Scientist: The target is Cmr5, a protein associated with the CRISPR type III-B/RAMP module, from Gammaproteobacteria. Where does our 76-residue minibinder sit on it?

Colleague: On a mostly helical site, which includes an N-terminal helix rich in hydrophobic side chains, other helical patches and a loop near the C-terminus. All structures here, and every gain, loss or lack of effect, are computed estimates rather than measurements.

Scientist: Here is the target sequence: MSIWKELYDIFDKERSRWQQSSASKQAIAFELKANLGFLADALSSGLSQSAIASGLECSIFEAKLKEGAALTALNRRKVTLTFIGEFSEFAKYVGKENDALVENAYSKIKSLQKLVAAEPNKSHDLRIKSLFRFLVFLVAHLEEQPLSRTSAKKAEG

And here is the starting binder: MEKILKRFEPAIKDAFGFQPIFQRAKKRVEKNPNFSEEEKKEIREFLKLAKKLYYEIREKDLSYYLNALEKLSDNN

This is the structural model for those sequences.
Amino acid sequence: MSIWKELYDIFDKERSRWQQSSASKQAIAFELKANLGFLADALSSGLSQSAIASGLECSIFEAKLKEGAALTALNRRKVTLTFIGEFSEFAKYVGKENDALVENAYSKIKSLQKLVAAEPNKSHDLRIKSLFRFLVFLVAHLEEQPLSRTSAKKAEG
Amino acid sequence: MEKILKRFEPAIKDAFGFQPIFQRAKKRVEKNPNFSEEEKKEIREFLKLAKKLYYEIREKDLSYYLNALEKLSDNN
């Protein structure tokens, strides 16, 4: 048996073990990343605020809450100064844990959906932009990808 | 080594929480009697490359999102 097949089997077993203990975390993270990607594309394409609000999804999160799944299993890692780097707009989240941030994200999504439905003729652009900014921050944090303004500059090389 | 890295790439792309999985796999490799010290050295170098790939993939996505965010901030 090749060492690479043995390594893959070890990696896959640890991934499966982590997935079994973290299935709710991964499902919620997947939904948040899908919402982020949708929102980025929707804003780029100029979708209406009604289409944006209806396209955002909370069903995985809500199902996991009804099952009593503990969000504290989202790896209790905290936001650090190193993670936010030069993005001082996120300094207020330093010290916050993943479960509080995830709950905040879904609260923002639900609030947007309710407000757009109640007041469809008023602009919700600032709330949508605030949600997008927060999701960029949160998904990067969940993926353990430090924020860097030099990310766009790497192609300059 | 790059062909082997390519076979791991789908799992790396879809991994939330790659760091705990990576650290646990590294520990299993170090304790595995089926690997010689030379094989462990090779695997350590591979795992370093895999971690680098994890961040490189996410950096491209992050750049896209940050650029989109800056365009929205200029919506004055």

Each candidate is built on the running best and compared with it, and replacements always refer to the binder. What does E59->R do?

Colleague: E59, in helix 3, only grazes target Q145, S151 and K154. Binding is predicted to stay about the same, so the starting design remains the running best. The arginine hydrogen-bonds to the backbone of target P146, and binder L62 gains contact with target A140, but neither brings a clear benefit here.

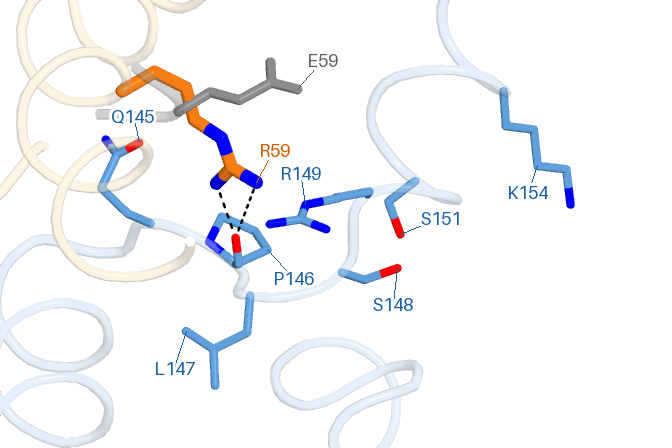
E59->R, with the old side chain gray, the new one orange and target residues, including Q145, P146 and S151, blue. The close-ups each come from a single predicted structure, whose polar contacts are dashed; the discussion ignores those that don't recur across predictions.

Scientist: What about F8->Y together with L66->H?

Colleague: F8 in helix 1 rests against target L7, Y8 and F11, while L66 in helix 3 meets target F87. The pair is predicted to destabilize the complex and is dropped. The binder can no longer be placed reliably. Both replacements bring polar groups to hydrophobic contacts, a plausible cost, though either could be responsible.

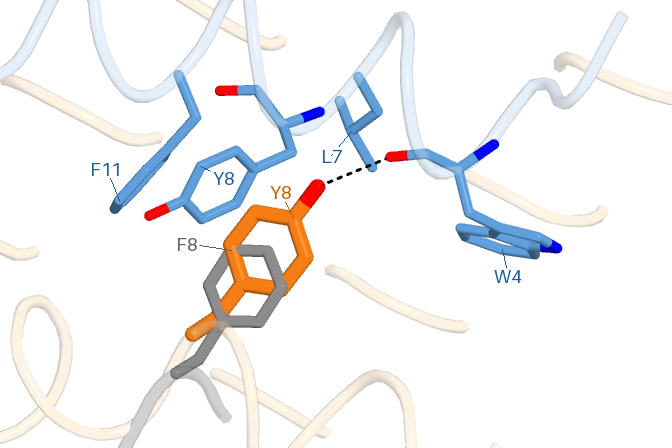
F8->Y beside target W4, L7, Y8 and F11.

Scientist: And K60->L with L69->F, both in helix 3?

Colleague: K60 has no lasting contact with the target, whereas L69 lies against target F132 and R133. This candidate is expected to reduce affinity and is set aside. Its placement is too uncertain to read new contacts. Phenylalanine may be too bulky for the leucine's space, but its effect cannot be separated from that of K60->L.

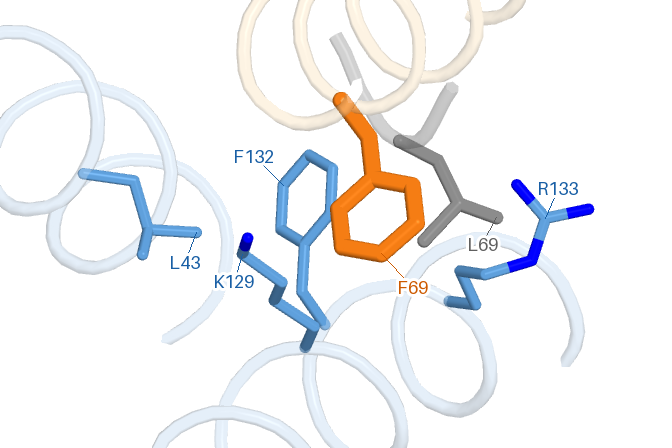
L69->F among target L43, K129, F132 and R133.

Scientist: How does R7->K fare?

Colleague: R7, in helix 1, does not consistently touch the target. Predicted affinity hardly moves, and arginine stays. Lysine just brushes target Y8, so exchanging one positive side chain for another probably matters little at this edge of the interface.

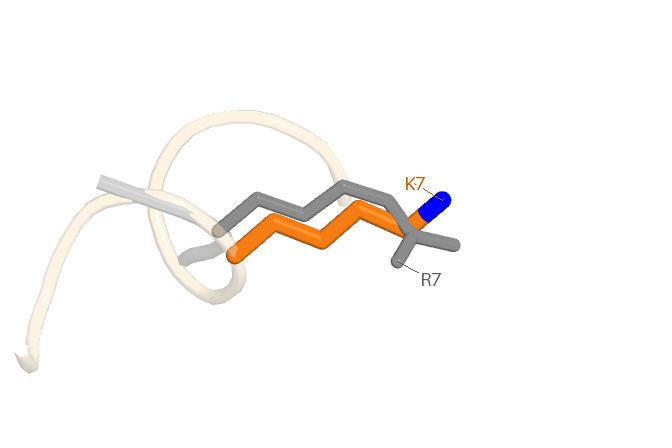
R7->K, with no target residue near enough to be drawn.

Scientist: What happens with I43->M?

Colleague: I43 in helix 3 sits against target W4 and L7. The complex is predicted to be about as stable as before, so the replacement is not kept. Methionine touches target I3 and L7. Binder I12 and L47 gain packing and binder D14 gains a backbone hydrogen bond, while binder F35 loses target I3. These shifts may simply balance out.

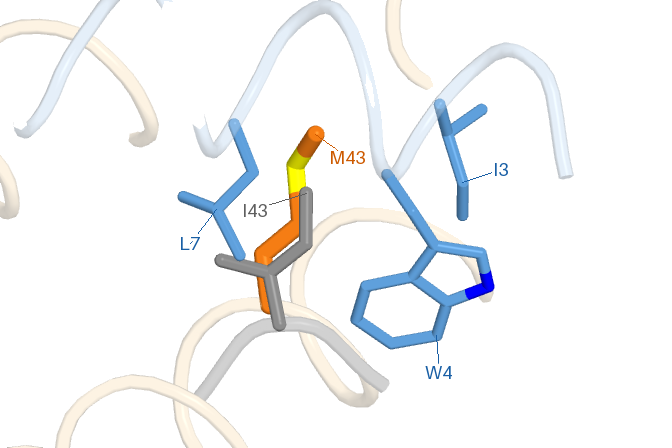
I43->M next to target I3, W4 and L7.

Scientist: Suppose we combine P20->K and F46->M.

Colleague: P20 in helix 2 leans on target W18, and F46 in helix 3 on target W4 and L7. Together they are predicted to impair binding, and neither is kept. Lysine still meets W18 and methionine even adds target I3, but binder E42 and I43 both lose target W4. Removing the aromatic ring may loosen packing around that tryptophan, although the proline replacement could also contribute.

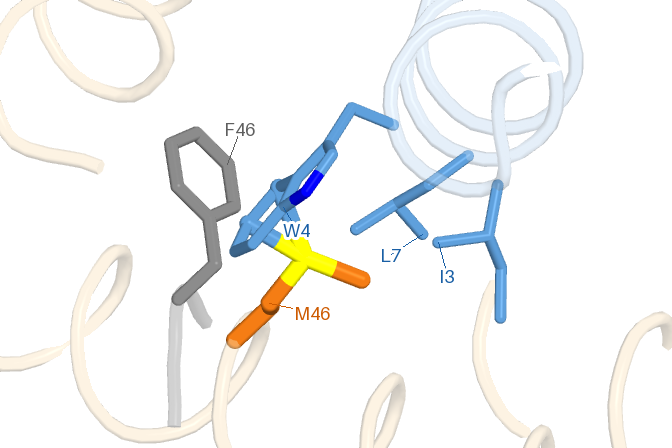
F46->M with target I3, W4 and L7.

Scientist: What does F8->P do on its own?

Colleague: It removes the ring that lies against target L7, Y8 and F11. That is predicted to destabilize the complex, so F8 stays. No dependable bound arrangement emerges. Proline offers less hydrophobic surface and lacks the backbone amide hydrogen that helices use, so it could disturb both the contact and helix 1 itself.

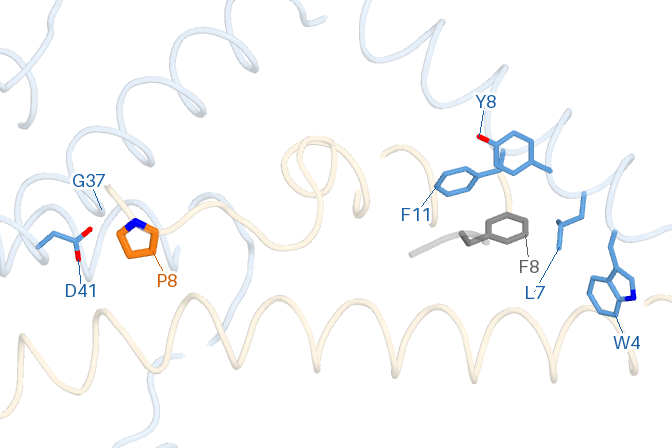
F8->P, with the variant laid onto the earlier design's pose, near target W4, L7, Y8 and F11.

Scientist: How about A11->I with A68->L?

Colleague: A11 in helix 1 touches target F11 and R15, and A68 in helix 3 touches target F132. This pair is predicted to improve binding and becomes the running best. Isoleucine keeps the old contacts and adds target Y8 and D12, while leucine adds target A40. Binder Y64 also gains a hydrogen bond to target S44. The larger side chains probably fill space the alanines leave empty, though neither can be credited alone.

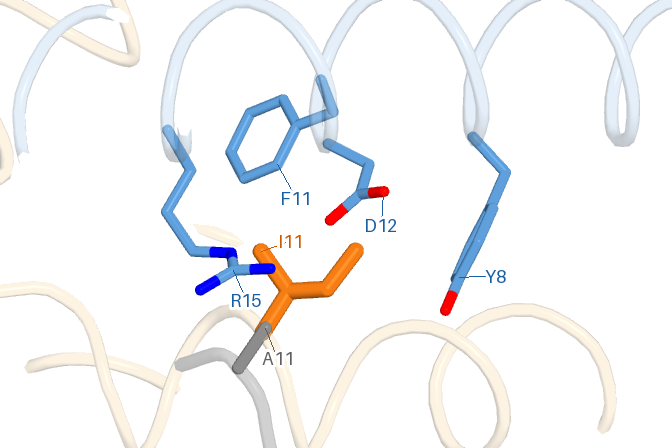
A11->I among target Y8, F11, D12 and R15.

Scientist: On that design, what comes of I21->R and Y55->M?

Colleague: I21 in helix 2 nestles among target F11, E14, R15 and W18. Y55 in helix 3 lies along target Q145, P146 and R149. The candidate is expected to reduce affinity sharply and is discarded. Arginine retains only W18, methionine has no persistent contact, and binder Y54 loses its hydrogen bond to the backbone of target E143. Lost packing in either region, or both, is the likely cause.

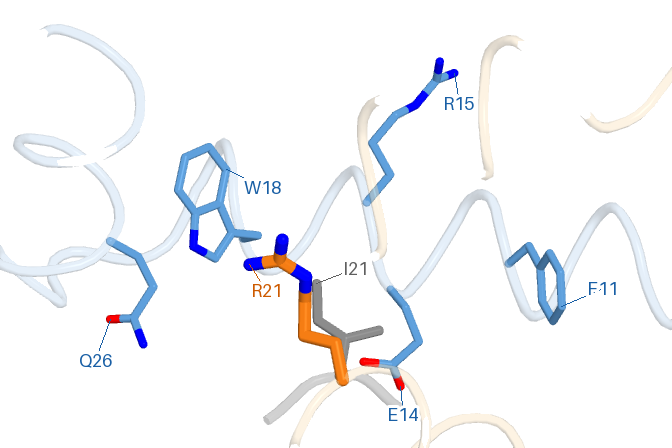
I21->R with target F11, E14, R15 and W18.

Scientist: And I11->F?

Colleague: Binder I11 contacts target Y8, F11, D12 and R15. Phenylalanine there is predicted to stabilize the complex, and it is carried forward alongside L68. It touches the same residues, so its broad ring may simply cover this partly aromatic patch more fully. Elsewhere, binder A15 gains target E143, while binder F16 loses a backbone hydrogen bond to target W18 and binder F22 loses contact with target F11.

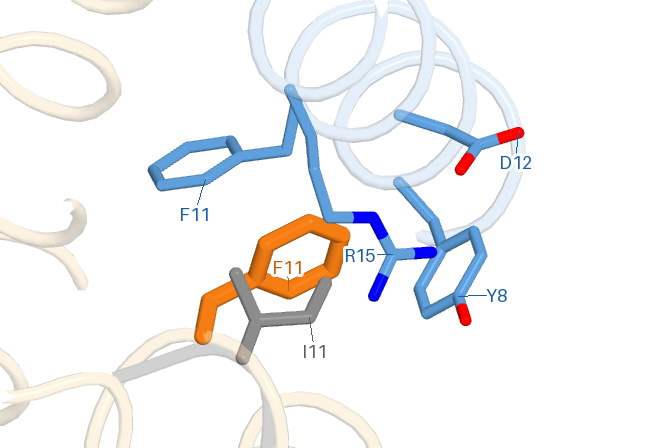
I11->F beside target Y8, F11, D12 and R15.

Scientist: What is the effect of R28->K?

Colleague: R28 in helix 2 lies against target I10 and E14 and forms a salt bridge with E14, close to the like charges of target K13 and R17. Binding is predicted to be essentially unchanged, so R28 remains. Lysine preserves that packing and the salt bridge, which suggests that either long, positive side chain can serve.

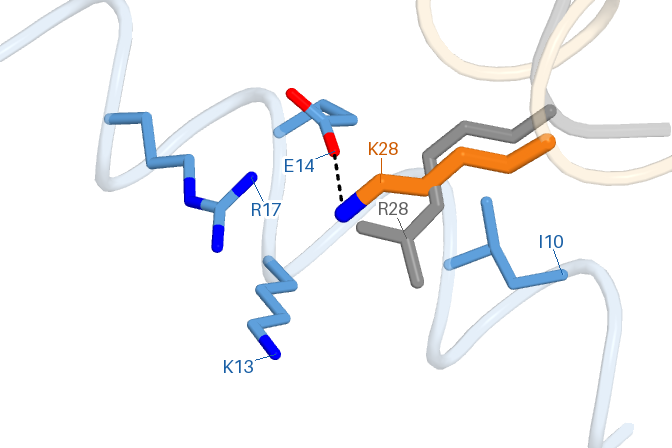
R28->K near target I10, K13, E14 and R17.

Scientist: What about R58->Y?

Colleague: R58 in helix 3 touches target E143 and Q145 and pairs its charge with E143, despite target K33 nearby. The replacement is predicted to impair binding severely and is not kept. Tyrosine finds no stable partner on the target. Being neutral, it cannot form the salt bridge, which may be an important anchor for this part of the helix.

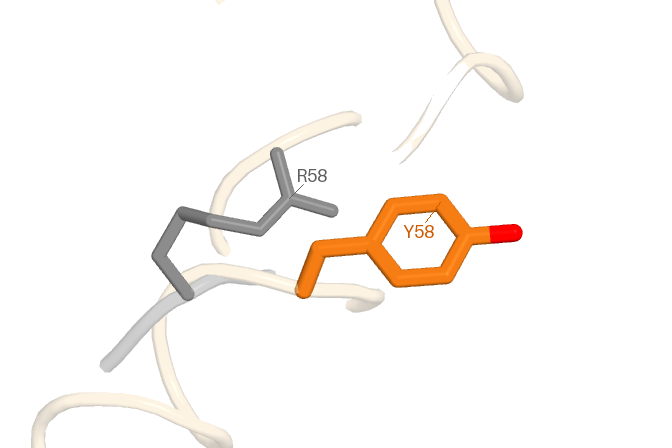
R58->Y, with the old binder laid onto the new pose and no target residue close enough to be drawn.

Scientist: How does E59->R behave in the present running best?

Colleague: Here E59 makes only glancing contact with target Q145 and S151. This time the replacement is expected to enhance affinity, and it joins binder F11 and L68 in the running best. Arginine again hydrogen-bonds to the backbone of target P146, but now also rests on target A152. Binder Y55 gains target E156, though binder R58 loses its packing on E143. The intervening replacements may seat the binder a little differently, so that the same arginine becomes useful.

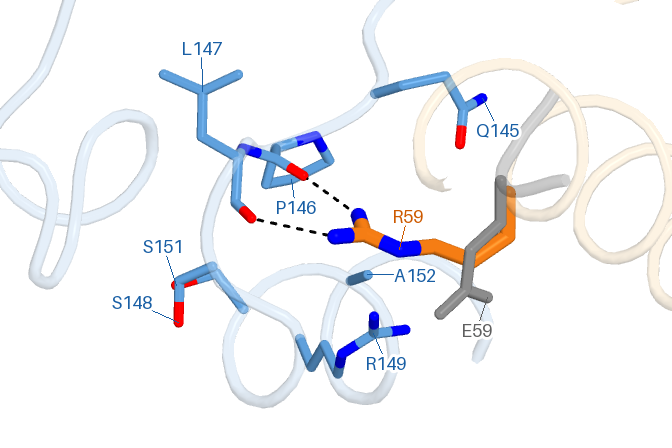
E59->R alongside target Q145, P146, S151 and A152.

Scientist: What follows from F46->R?

Colleague: Binder F46 covers target W4 and L7. Arginine is predicted to destabilize the complex greatly, so phenylalanine stays. The new side chain still touches W4 and hydrogen-bonds to target Y8, but it loses L7, and binder M1 and I4 both lose W4. A charged group seems poorly suited to this hydrophobic cluster, even with a hydrogen bond in return.

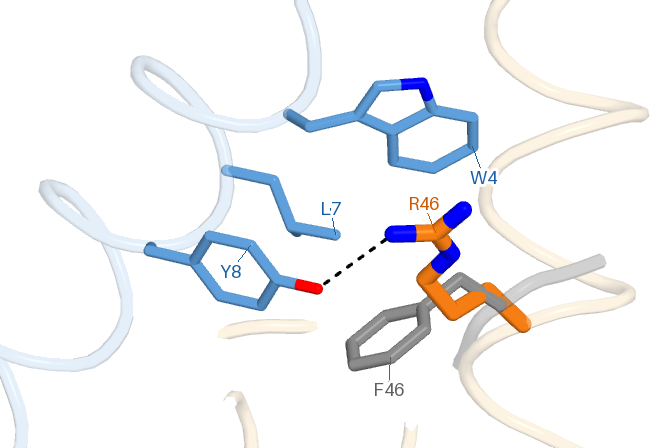
F46->R with target W4, L7 and Y8.

Scientist: And R28->W?

Colleague: That replaces the arginine that touches target I10 and forms the salt bridge with target E14. It is expected to reduce affinity, and the running best stands. Tryptophan spreads over target I3, E6, L7 and I10 but leaves E14. Other contacts shift both ways, with binder I43 gaining target I3 and W4 while binder I21 loses target W18. Since lysine is tolerated here, the lost charge pair is a likely reason.

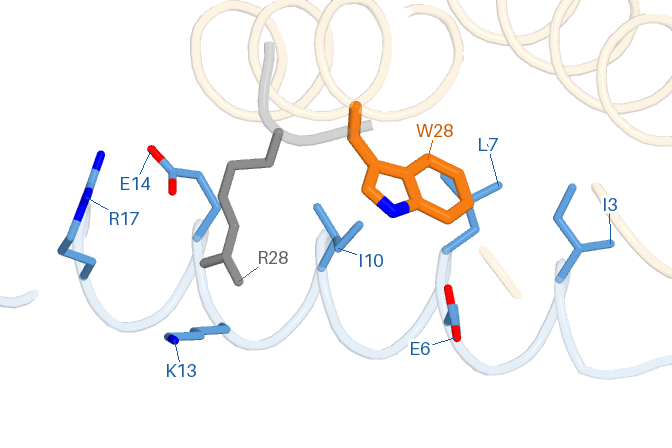
R28->W among target I3, E6, L7, I10 and E14.

Scientist: What if R7->K is paired with Q19->L?

Colleague: Binder R7 now skims target Y8, and Q19 in helix 2 scarcely reaches target E144. No real change in affinity is expected, and neither replacement is adopted. Both new side chains stay just as loosely engaged, which probably explains the indifference, although binder F16 picks up target F30.

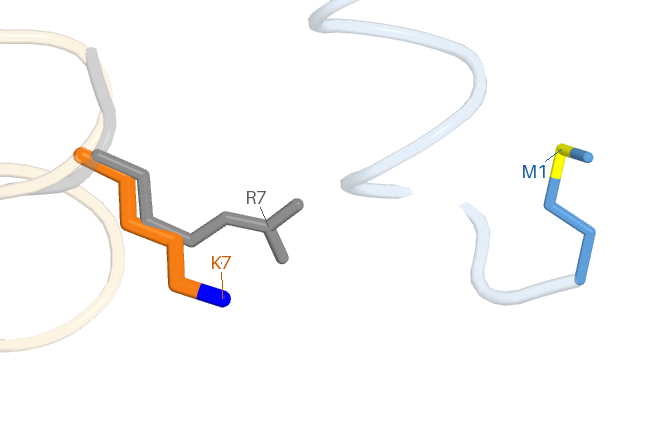
R7->K with target M1.

Scientist: How does F35->L turn out?

Colleague: F35, in the loop between helices 2 and 3, lies on target I3, E6 and I10. Leucine is predicted to leave binding much as it is, and is not carried forward. It only brushes I3 and E6, while binder N32 gains a hydrogen bond to E6. That bond may offset the lost packing, or the ring may contribute little to begin with.

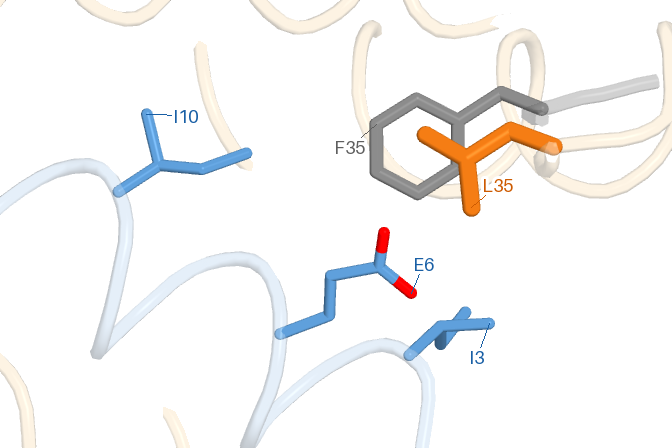
F35->L near target I3, E6 and I10.

Scientist: Which design ranks highest overall?

Colleague: The one carrying A11->F, E59->R and A68->L. Together these are predicted to improve binding greatly over the start, and the interface is modelled with confidence. Its sequence is: MEKILKRFEPFIKDAFGFQPIFQRAKKRVEKNPNFSEEEKKEIREFLKLAKKLYYEIRRKDLSYYLNLLEKLSDNN

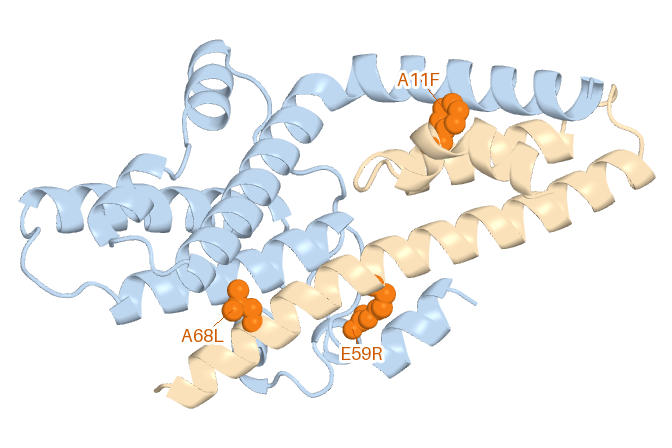
The whole final complex, with the target pale blue, the binder pale orange and the side chains that differ from the start as orange spheres.

Scientist: So what does this target want from a binder?

Colleague: The predictions favor hydrophobic cover along the target's N-terminal helix. Binder F8 and F46 supply rings against the patch formed by target W4, L7, Y8 and F11, and binder position 11 does better with phenylalanine than with isoleucine. Binder I21 extends that cover to target W18. Around target A40, F87 and F132, the preferred design has leucines at binder positions 66, 68 and 69, though the evidence for these and for I21 comes from paired replacements.

They also favor long, positive side chains at particular binder positions: arginine or lysine at 28 for target E14, arginine at 58 for target E143, and arginine at 59 for the backbone of target P146, which shows a benefit once positions 11 and 68 are enlarged. Binder positions 7, 19, 35 and 43 tolerate the replacements tried.

The changes to avoid are proline at 8, arginine in the hydrophobic cluster at 46, and aromatic rings in place of the salt bridges at 28 and 58. Adding polar groups at 8, 21 or 66 also looks unfavorable in the predictions, though with less certainty.